The binder covers a helical surface of an ESAT-6-like protein from Bacilli, rich in charged and polar side chains. It is an antibody Fv, with residues numbered sequentially along its heavy and light chains. Every structure and outcome here is computed, and none rests on a binding measurement.

Target sequence: MSGQIRMSPAELRDRSKTYGRKGQDIEQILRELEQLQEQLRGEWEGEAFRKFDDQFQQLKPKVTDFSNLMHQIEQQLSKTATAVEENDAALSRNFGLN

Starting binder: VH: EVQLVESGGGLVQPGGSLRLSCAASGFRFEYYEMNWVRQAPGKGLEWVSYINSMSDFIYYADSVKGRFTISRDNAKNSLYLQMNSLRAEDTAVYYCARDDLFEDETAVTGFFDYWGQGTLVTVSS VL: DIVMTQSPLSLPVTPGEPASISCRSSQSVLQFTGNSYLDWYLQKPGQSPQLLIYLASNRFSGVPDRFSGSGSGTDFTLKISRVEAEDVGVYYCMQNYYLYTFGQGTRLEIK

Modelled complex:
Amino acid sequence: MSGQIRMSPAELRDRSKTYGRKGQDIEQILRELEQLQEQLRGEWEGEAFRKFDDQFQQLKPKVTDFSNLMHQIEQQLSKTATAVEENDAALSRNFGLN
Amino acid sequence: EVQLVESGGGLVQPGGSLRLSCAASGFRFEYYEMNWVRQAPGKGLEWVSYINSMSDFIYYADSVKGRFTISRDNAKNSLYLQMNSLRAEDTAVYYCARDDLFEDETAVTGFFDYWGQGTLVTVSS
Amino acid sequence: DIVMTQSPLSLPVTPGEPASISCRSSQSVLQFTGNSYLDWYLQKPGQSPQLLIYLASNRFSGVPDRFSGSGSGTDFTLKISRVEAEDVGVYYCMQNYYLYTFGQGTRLEIK
């Protein structure tokens, strides 16, 4: 059997916004860490820092990708909620529920 | 007709408590996230708190965190703000605001499309 | 917190002339999809705020086309092409990129 949606449109919409807000939280955490990294770059010199900083720069796009995924999930869930809500309204009209 | 009606404001001494209510009508209250926004007399708008539809995701402004508690009762179409340890700087008109969803191919966001008339809270000796 | 700074704070205008209000954020409110999470609200005298513009440039339903929003990232502008008497009030920008922060407000008055 294929999967089915057991969550109301309102619940789906609520969950979609939660993913979006978590994506925003991740982006803000990354910005705060970038500010700290810039401060360290001005105060810490040498090979150990350069290696640490290289690892941080390689990490950034992965964190950005994860945040972008949260926003993509938000959009998918929101569109699904809208589609389910529109279908339910059409069915209600067909059954004479005015 | 969407309506939001705040109540519970009044005069209270510093350190006191008040509970604000917001009665919603004209829409499916359980479908919407809700916010409290305040405005000190003669001043600008300040966001206070957010609650999602299921009451399991909540944010507070730093200025009120630990002192205020947002809640809702979807069966009664009501939003609440419990305010404890009140300070003079909490004096304001408090609005409840409905957070409505916008979506398209590139964006999902909310905006405050309906606001109540506000209820005045005065904190003074 | 993201700080929103408006200028001017007071804006007297002659009816029929244009008006322009600036809003600047302390950090970018631009999401990777190209959308800036900035709204404009108007609070008319004695009234609750009402939404004018969302996502920097989209007019909310029922808002006259003399209102337009522009900008991206950190710098935003609300323009009124020809001010009418009913436009009097305080205009607020608000970011909703991370939590919610309002600007200080710009009081638009008729000279």

The surface draws on two stretches of the target, Pro9 to Arg31 and Thr64 to Glu85. The starting design, initially the best design so far, cannot be placed on the target with confidence.

## Round 1

The variant with heavy M54K and light Y100D is predicted to bind less tightly than the starting design. The mutations put charges in CDR-H2 and CDR-L3, but neither design docks reliably, so contacts cannot explain the loss.

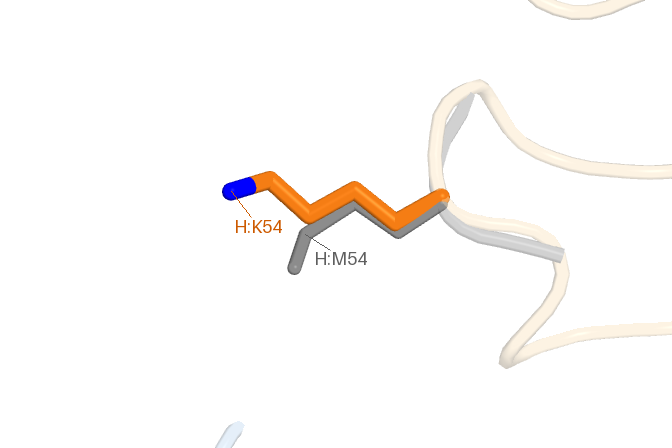
Heavy M54K, with the old binder laid onto the new pose and no target residue near enough to draw; close-ups show old side chains gray, new ones orange and target residues blue. These views use one predicted model apiece and draw its polar contacts as dashes; the discussion ignores those that don't recur across predictions.

## Round 2

Relative to the starting design, heavy D56Y with light F32Y weakens the predicted association. CDR-H2 trades an acid for a ring and CDR-L1 gains a hydroxyl, but the placement remains too uncertain to suggest a cause.

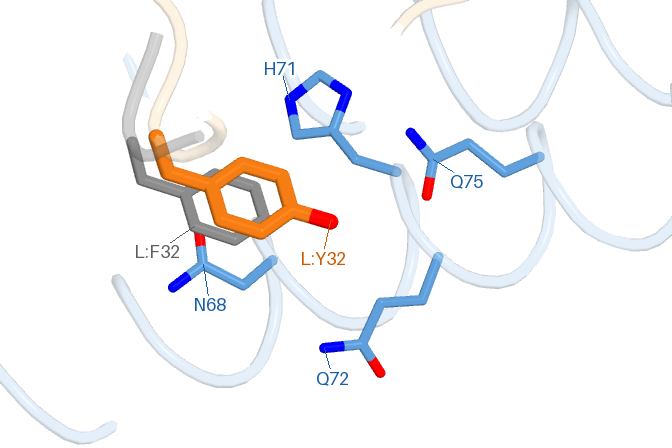
Light F32Y with target Asn68, His71, Gln72 and Gln75.

## Round 3

With heavy Y50H and D56E, predicted binding goes down. These CDR-H2 mutations shrink a ring and lengthen an acid, again without yielding an interpretable interface.

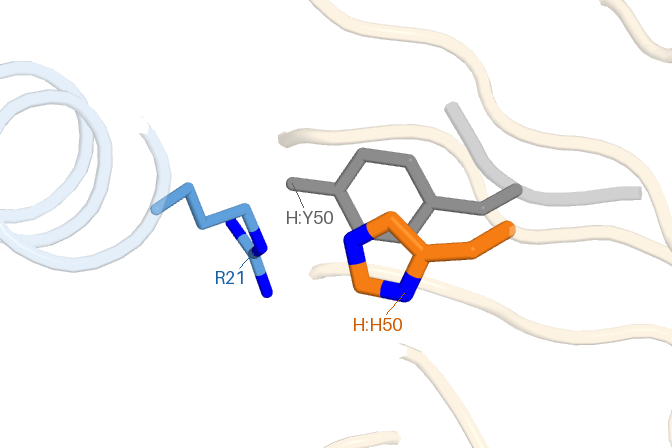
Heavy Y50H with target Arg21.

## Round 4

The heavy S53Y and G110D variant is expected to bind about as tightly as the starting design. Added bulk in CDR-H2 and added charge in CDR-H3 leave the pose unresolved.

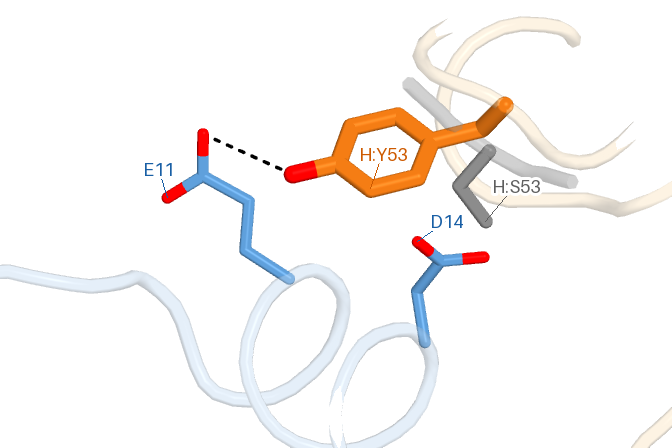
Heavy S53Y with target Glu11 and Asp14.

## Round 5

Heavy E105Q with light Y100K leaves the modelled association essentially unaltered. Both make the CDR3 loops more positive, but no dependable pose emerges. The starting design stays the best design so far.

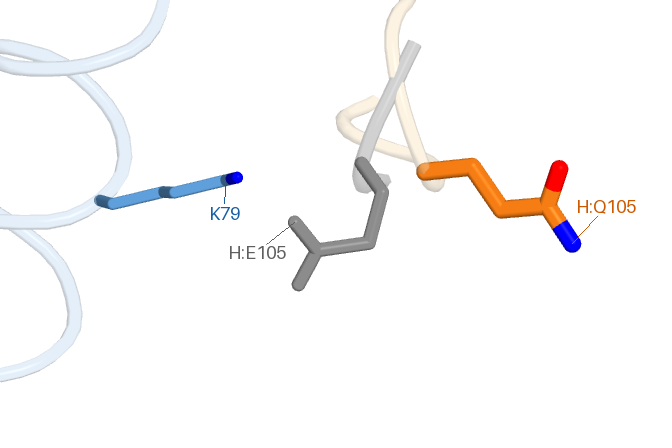
Heavy E105Q with target Lys79.

## Round 6

With heavy M54Q and light Q31R, predicted binding goes up, and both mutations are carried forward. The binder now takes a defined position. Light Arg31, in CDR-L1, forms a salt bridge with target Glu27, and both hydrogen-bonds to and packs against target His71. Heavy Gln54 only grazes target Asp14.

Arginine is long enough to link the two target stretches, and it supplies a charge that glutamine lacks. This makes it the likelier contributor, although neither mutation is tested alone.

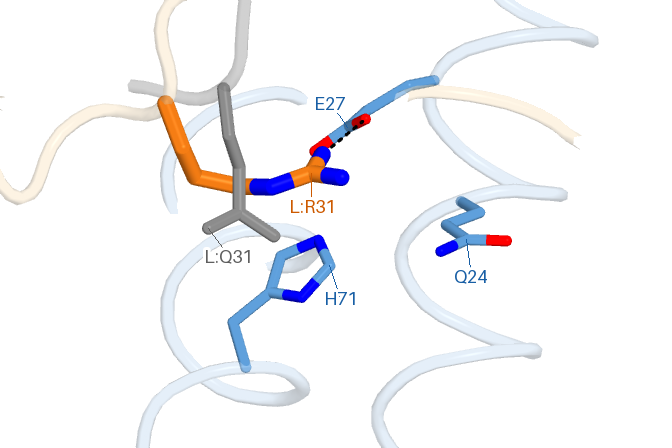
Light Q31R with target Gln24, Glu27 and His71.

## Round 7

The heavy E33R and light N96R variant is predicted to bind far less tightly than the best design so far. Heavy Glu33, in CDR-H1, forms salt bridges with target Lys17 and Arg21, despite lying near the like-charged Asp14. Light Asn96 merely brushes target Gln24. With both arginines, the binder no longer docks reliably. Placing a positive charge against two basic residues is a plausible cause.

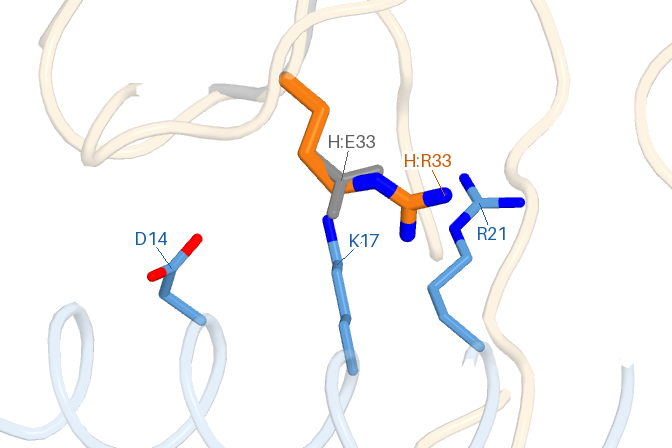
Heavy E33R, laid onto the earlier design's pose, with target Asp14, Lys17 and Arg21.

## Round 8

Relative to the best design so far, heavy Y31L with E33S greatly weakens the predicted association, and the pose becomes uncertain. The mutations remove the heavy Tyr31 ring that rests on target Ala10 and the acid that pairs with Lys17 and Arg21. Serine adds no repulsion, so losing the acid may be costly in itself, though the lost ring could also matter.

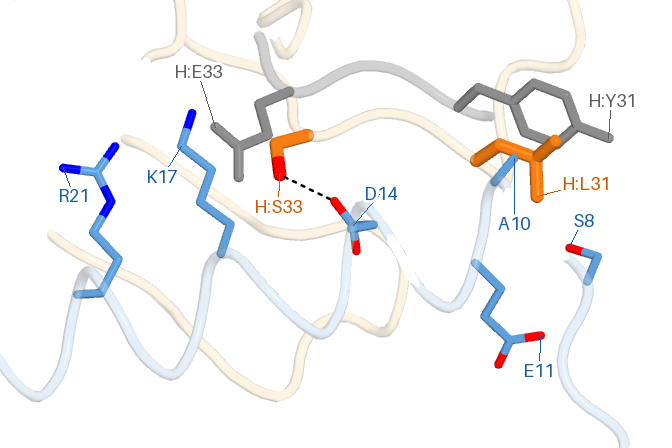
Heavy E33S and Y31L with target Ser8, Ala10, Glu11, Asp14, Lys17 and Arg21.

## Round 9

With heavy D99Q and E105Y, predicted binding falls sharply. Before these CDR-H3 mutations, Asp99 sits at the edge of target Lys17 and Arg21, and Glu105 hydrogen-bonds through its backbone to target Gln75. Afterwards no pose is trustworthy. A backbone bond can survive substitution, so the loss of negative charge near the basic pair is a reasonable suspect.

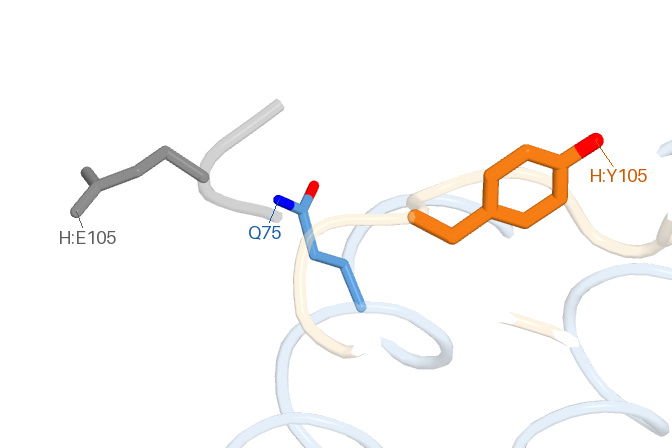
Heavy E105Y, laid onto the earlier design's pose, with target Gln75.

## Round 10

The light Y98L and L99N variant is expected to bind much less tightly than the best design so far. In CDR-L3, Tyr98 lies against target Gln24 and Gln28, while Leu99 makes only glancing contact with Gln24. The variant has no settled placement, perhaps because leucine cannot replace the ring's broad contact with the glutamines.

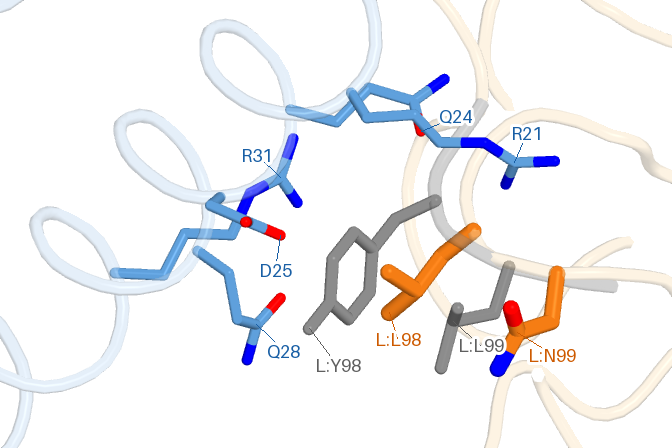
Light Y98L and L99N with target Arg21, Gln24, Asp25, Gln28 and Arg31.

## Round 11

Light L30Q with Y37L strengthens the predicted association, and the variant becomes the best design so far. Neither original CDR-L1 residue holds a steady target contact. Now the Gln30 backbone hydrogen-bonds to target Arg31, and Leu37 lightly meets target Gln24.

Elsewhere, heavy Tyr31 gains packing on target Pro9 and Glu85, and heavy Gln54 on Asp14. Lost are the hydrogen bond from heavy Tyr59 to target Asp25, the packing of light Gln27 on target Arg31, and the salt bridge from light Arg31 to target Glu27. Such scattered changes suggest that the benefit comes from reseating the binder.

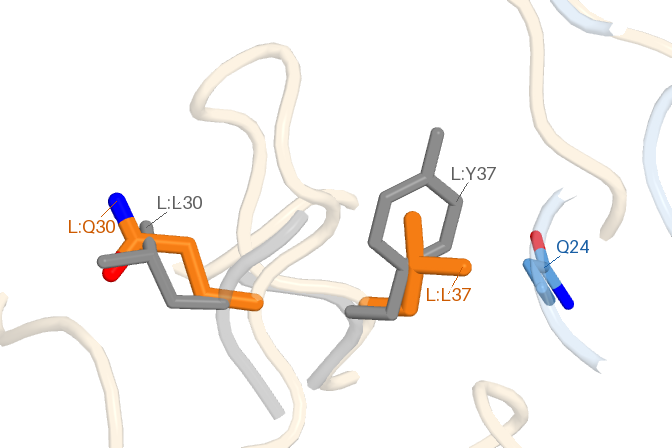
Light L30Q and Y37L, with the old binder laid onto the new pose, and target Gln24.

## Round 12

With heavy E33D and light Q30E, predicted binding is flat, and neither is kept. The shorter heavy Asp33 stops packing on target Lys17 but retains the salt bridge. Light Glu30 retains the backbone bond to target Arg31. Among other shifts, heavy Glu103 gains a salt bridge with target Arg13, while heavy Tyr31 leaves Pro9 and Glu85. Together with rounds 7 and 8, this suggests that charge matters more than length at heavy position 33.

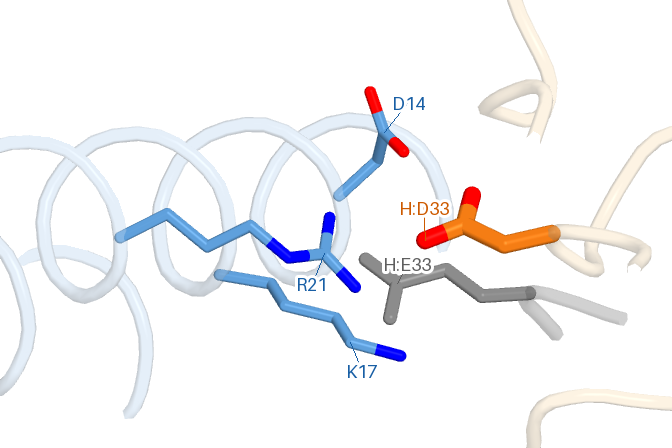
Heavy E33D with target Asp14, Lys17 and Arg21.

## Round 13

The heavy F57T and D99E variant is predicted to bind far more tightly than the best design so far and replaces it. In CDR-H2, Phe57 packs on target Thr18, whereas Thr57 only skims target Arg15 and Arg21. Heavy Asp99 by now forms a salt bridge with target Lys17, which Glu99 preserves. Heavy Glu33 and Gln54 lose their packing on Lys17 and Asp14, respectively.

The contacts do not explain so large a gain. A longer acid may reach Lys17 more comfortably, or threonine may suit this polar patch better than a bulky ring.

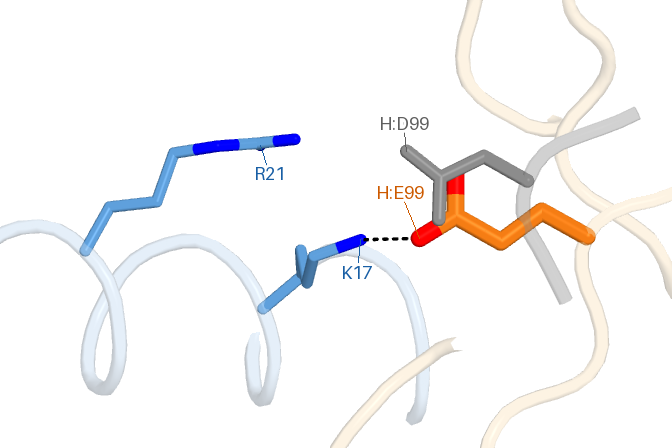
Heavy D99E with target Lys17 and Arg21.

## Round 14

Relative to the best design so far, light R31A with Y97H greatly weakens the predicted association. Light Arg31 at this stage hydrogen-bonds to and packs on target Gln24 and His71, and forms a salt bridge with Glu74. Alanine gives up all of this for a faint contact with Glu27. In CDR-L3, His97 keeps most of the bonds that Tyr97 makes to target Gln24, Glu27 and Arg31.

Light Phe32 also loses its packing on target Arg31, and added heavy-chain packing on Lys17 and Asp14 does not compensate. Removing the arginine is probably the main cost, consistent with round 6.

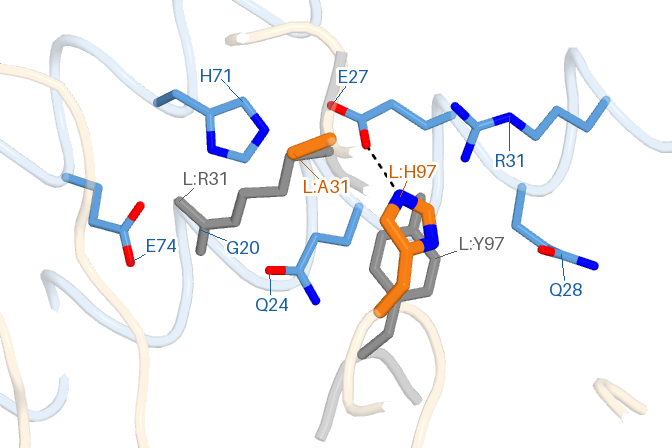
Light Y97H and R31A with target Gly20, Gln24, Glu27, Gln28, Arg31, His71 and Glu74.

## Round 15

With heavy E105Y and light F32Y, predicted binding goes down, so neither is adopted. Heavy position 105 keeps its backbone bond to target Gln75. Light position 32 keeps its backbone bond to target Glu27 and its packing on Glu27, Leu30, Arg31 and Thr64. The unchanged contacts leave the decline unexplained. Both mutations also appear in earlier unfavorable pairs, but neither is isolated.

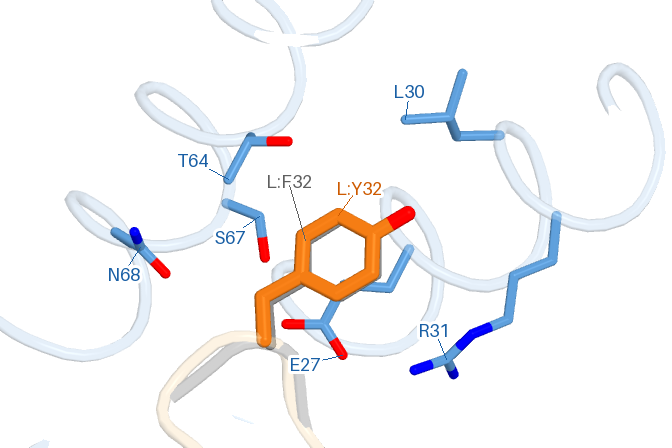
Light F32Y with target Glu27, Leu30, Arg31, Thr64, Ser67 and Asn68.

## The resulting design

The best design overall comes from round 13 and carries heavy M54Q, F57T and D99E with light L30Q, Q31R and Y37L. It has a confidently modelled interface and is predicted to bind far more tightly than the starting design.

Final binder: VH: EVQLVESGGGLVQPGGSLRLSCAASGFRFEYYEMNWVRQAPGKGLEWVSYINSQSDTIYYADSVKGRFTISRDNAKNSLYLQMNSLRAEDTAVYYCAREDLFEDETAVTGFFDYWGQGTLVTVSS VL: DIVMTQSPLSLPVTPGEPASISCRSSQSVQRFTGNSLLDWYLQKPGQSPQLLIYLASNRFSGVPDRFSGSGSGTDFTLKISRVEAEDVGVYYCMQNYYLYTFGQGTRLEIK

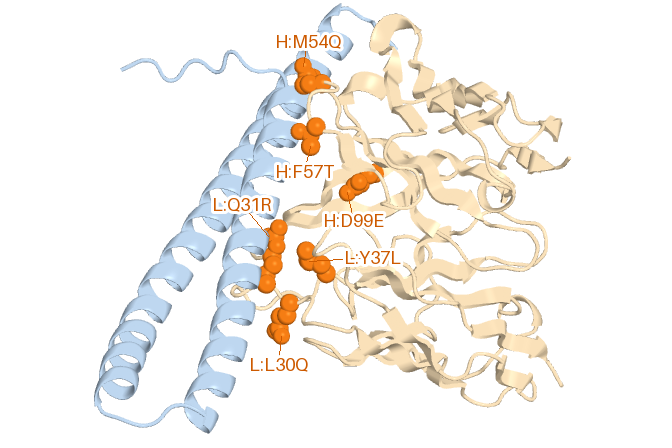
The whole final complex, with the target pale blue, the binder pale orange and side chains that differ from the start as orange spheres.

## What this target wants

The predictions favor acids facing target Lys17: glutamate or aspartate at heavy 33, and glutamate at heavy 99, alongside the small polar Thr57. They also favor arginine at light 31, spanning target Gln24, His71 and Glu74.

Around these anchors, the model places light Phe32 against target Leu30 and Thr64, and light Tyr97 within hydrogen-bonding reach of Gln24, Glu27 and Arg31. Polar heavy residues 52 to 54 bond to target Asp14, heavy Asp56 pairs with Arg15, and heavy Tyr50 and Tyr59 pack on Arg21. CDR-H3 covers target Gln75 to Thr82. These roles rest mainly on modelled contacts.

The predictions argue most strongly against removing or reversing the acids near Lys17, truncating light Arg31, and replacing light Tyr98 and Leu99 together. Tyrosine at light 32 or heavy 105 also appears only in variants with weaker predicted binding. Because every round pairs two mutations, each single-position preference remains an inference.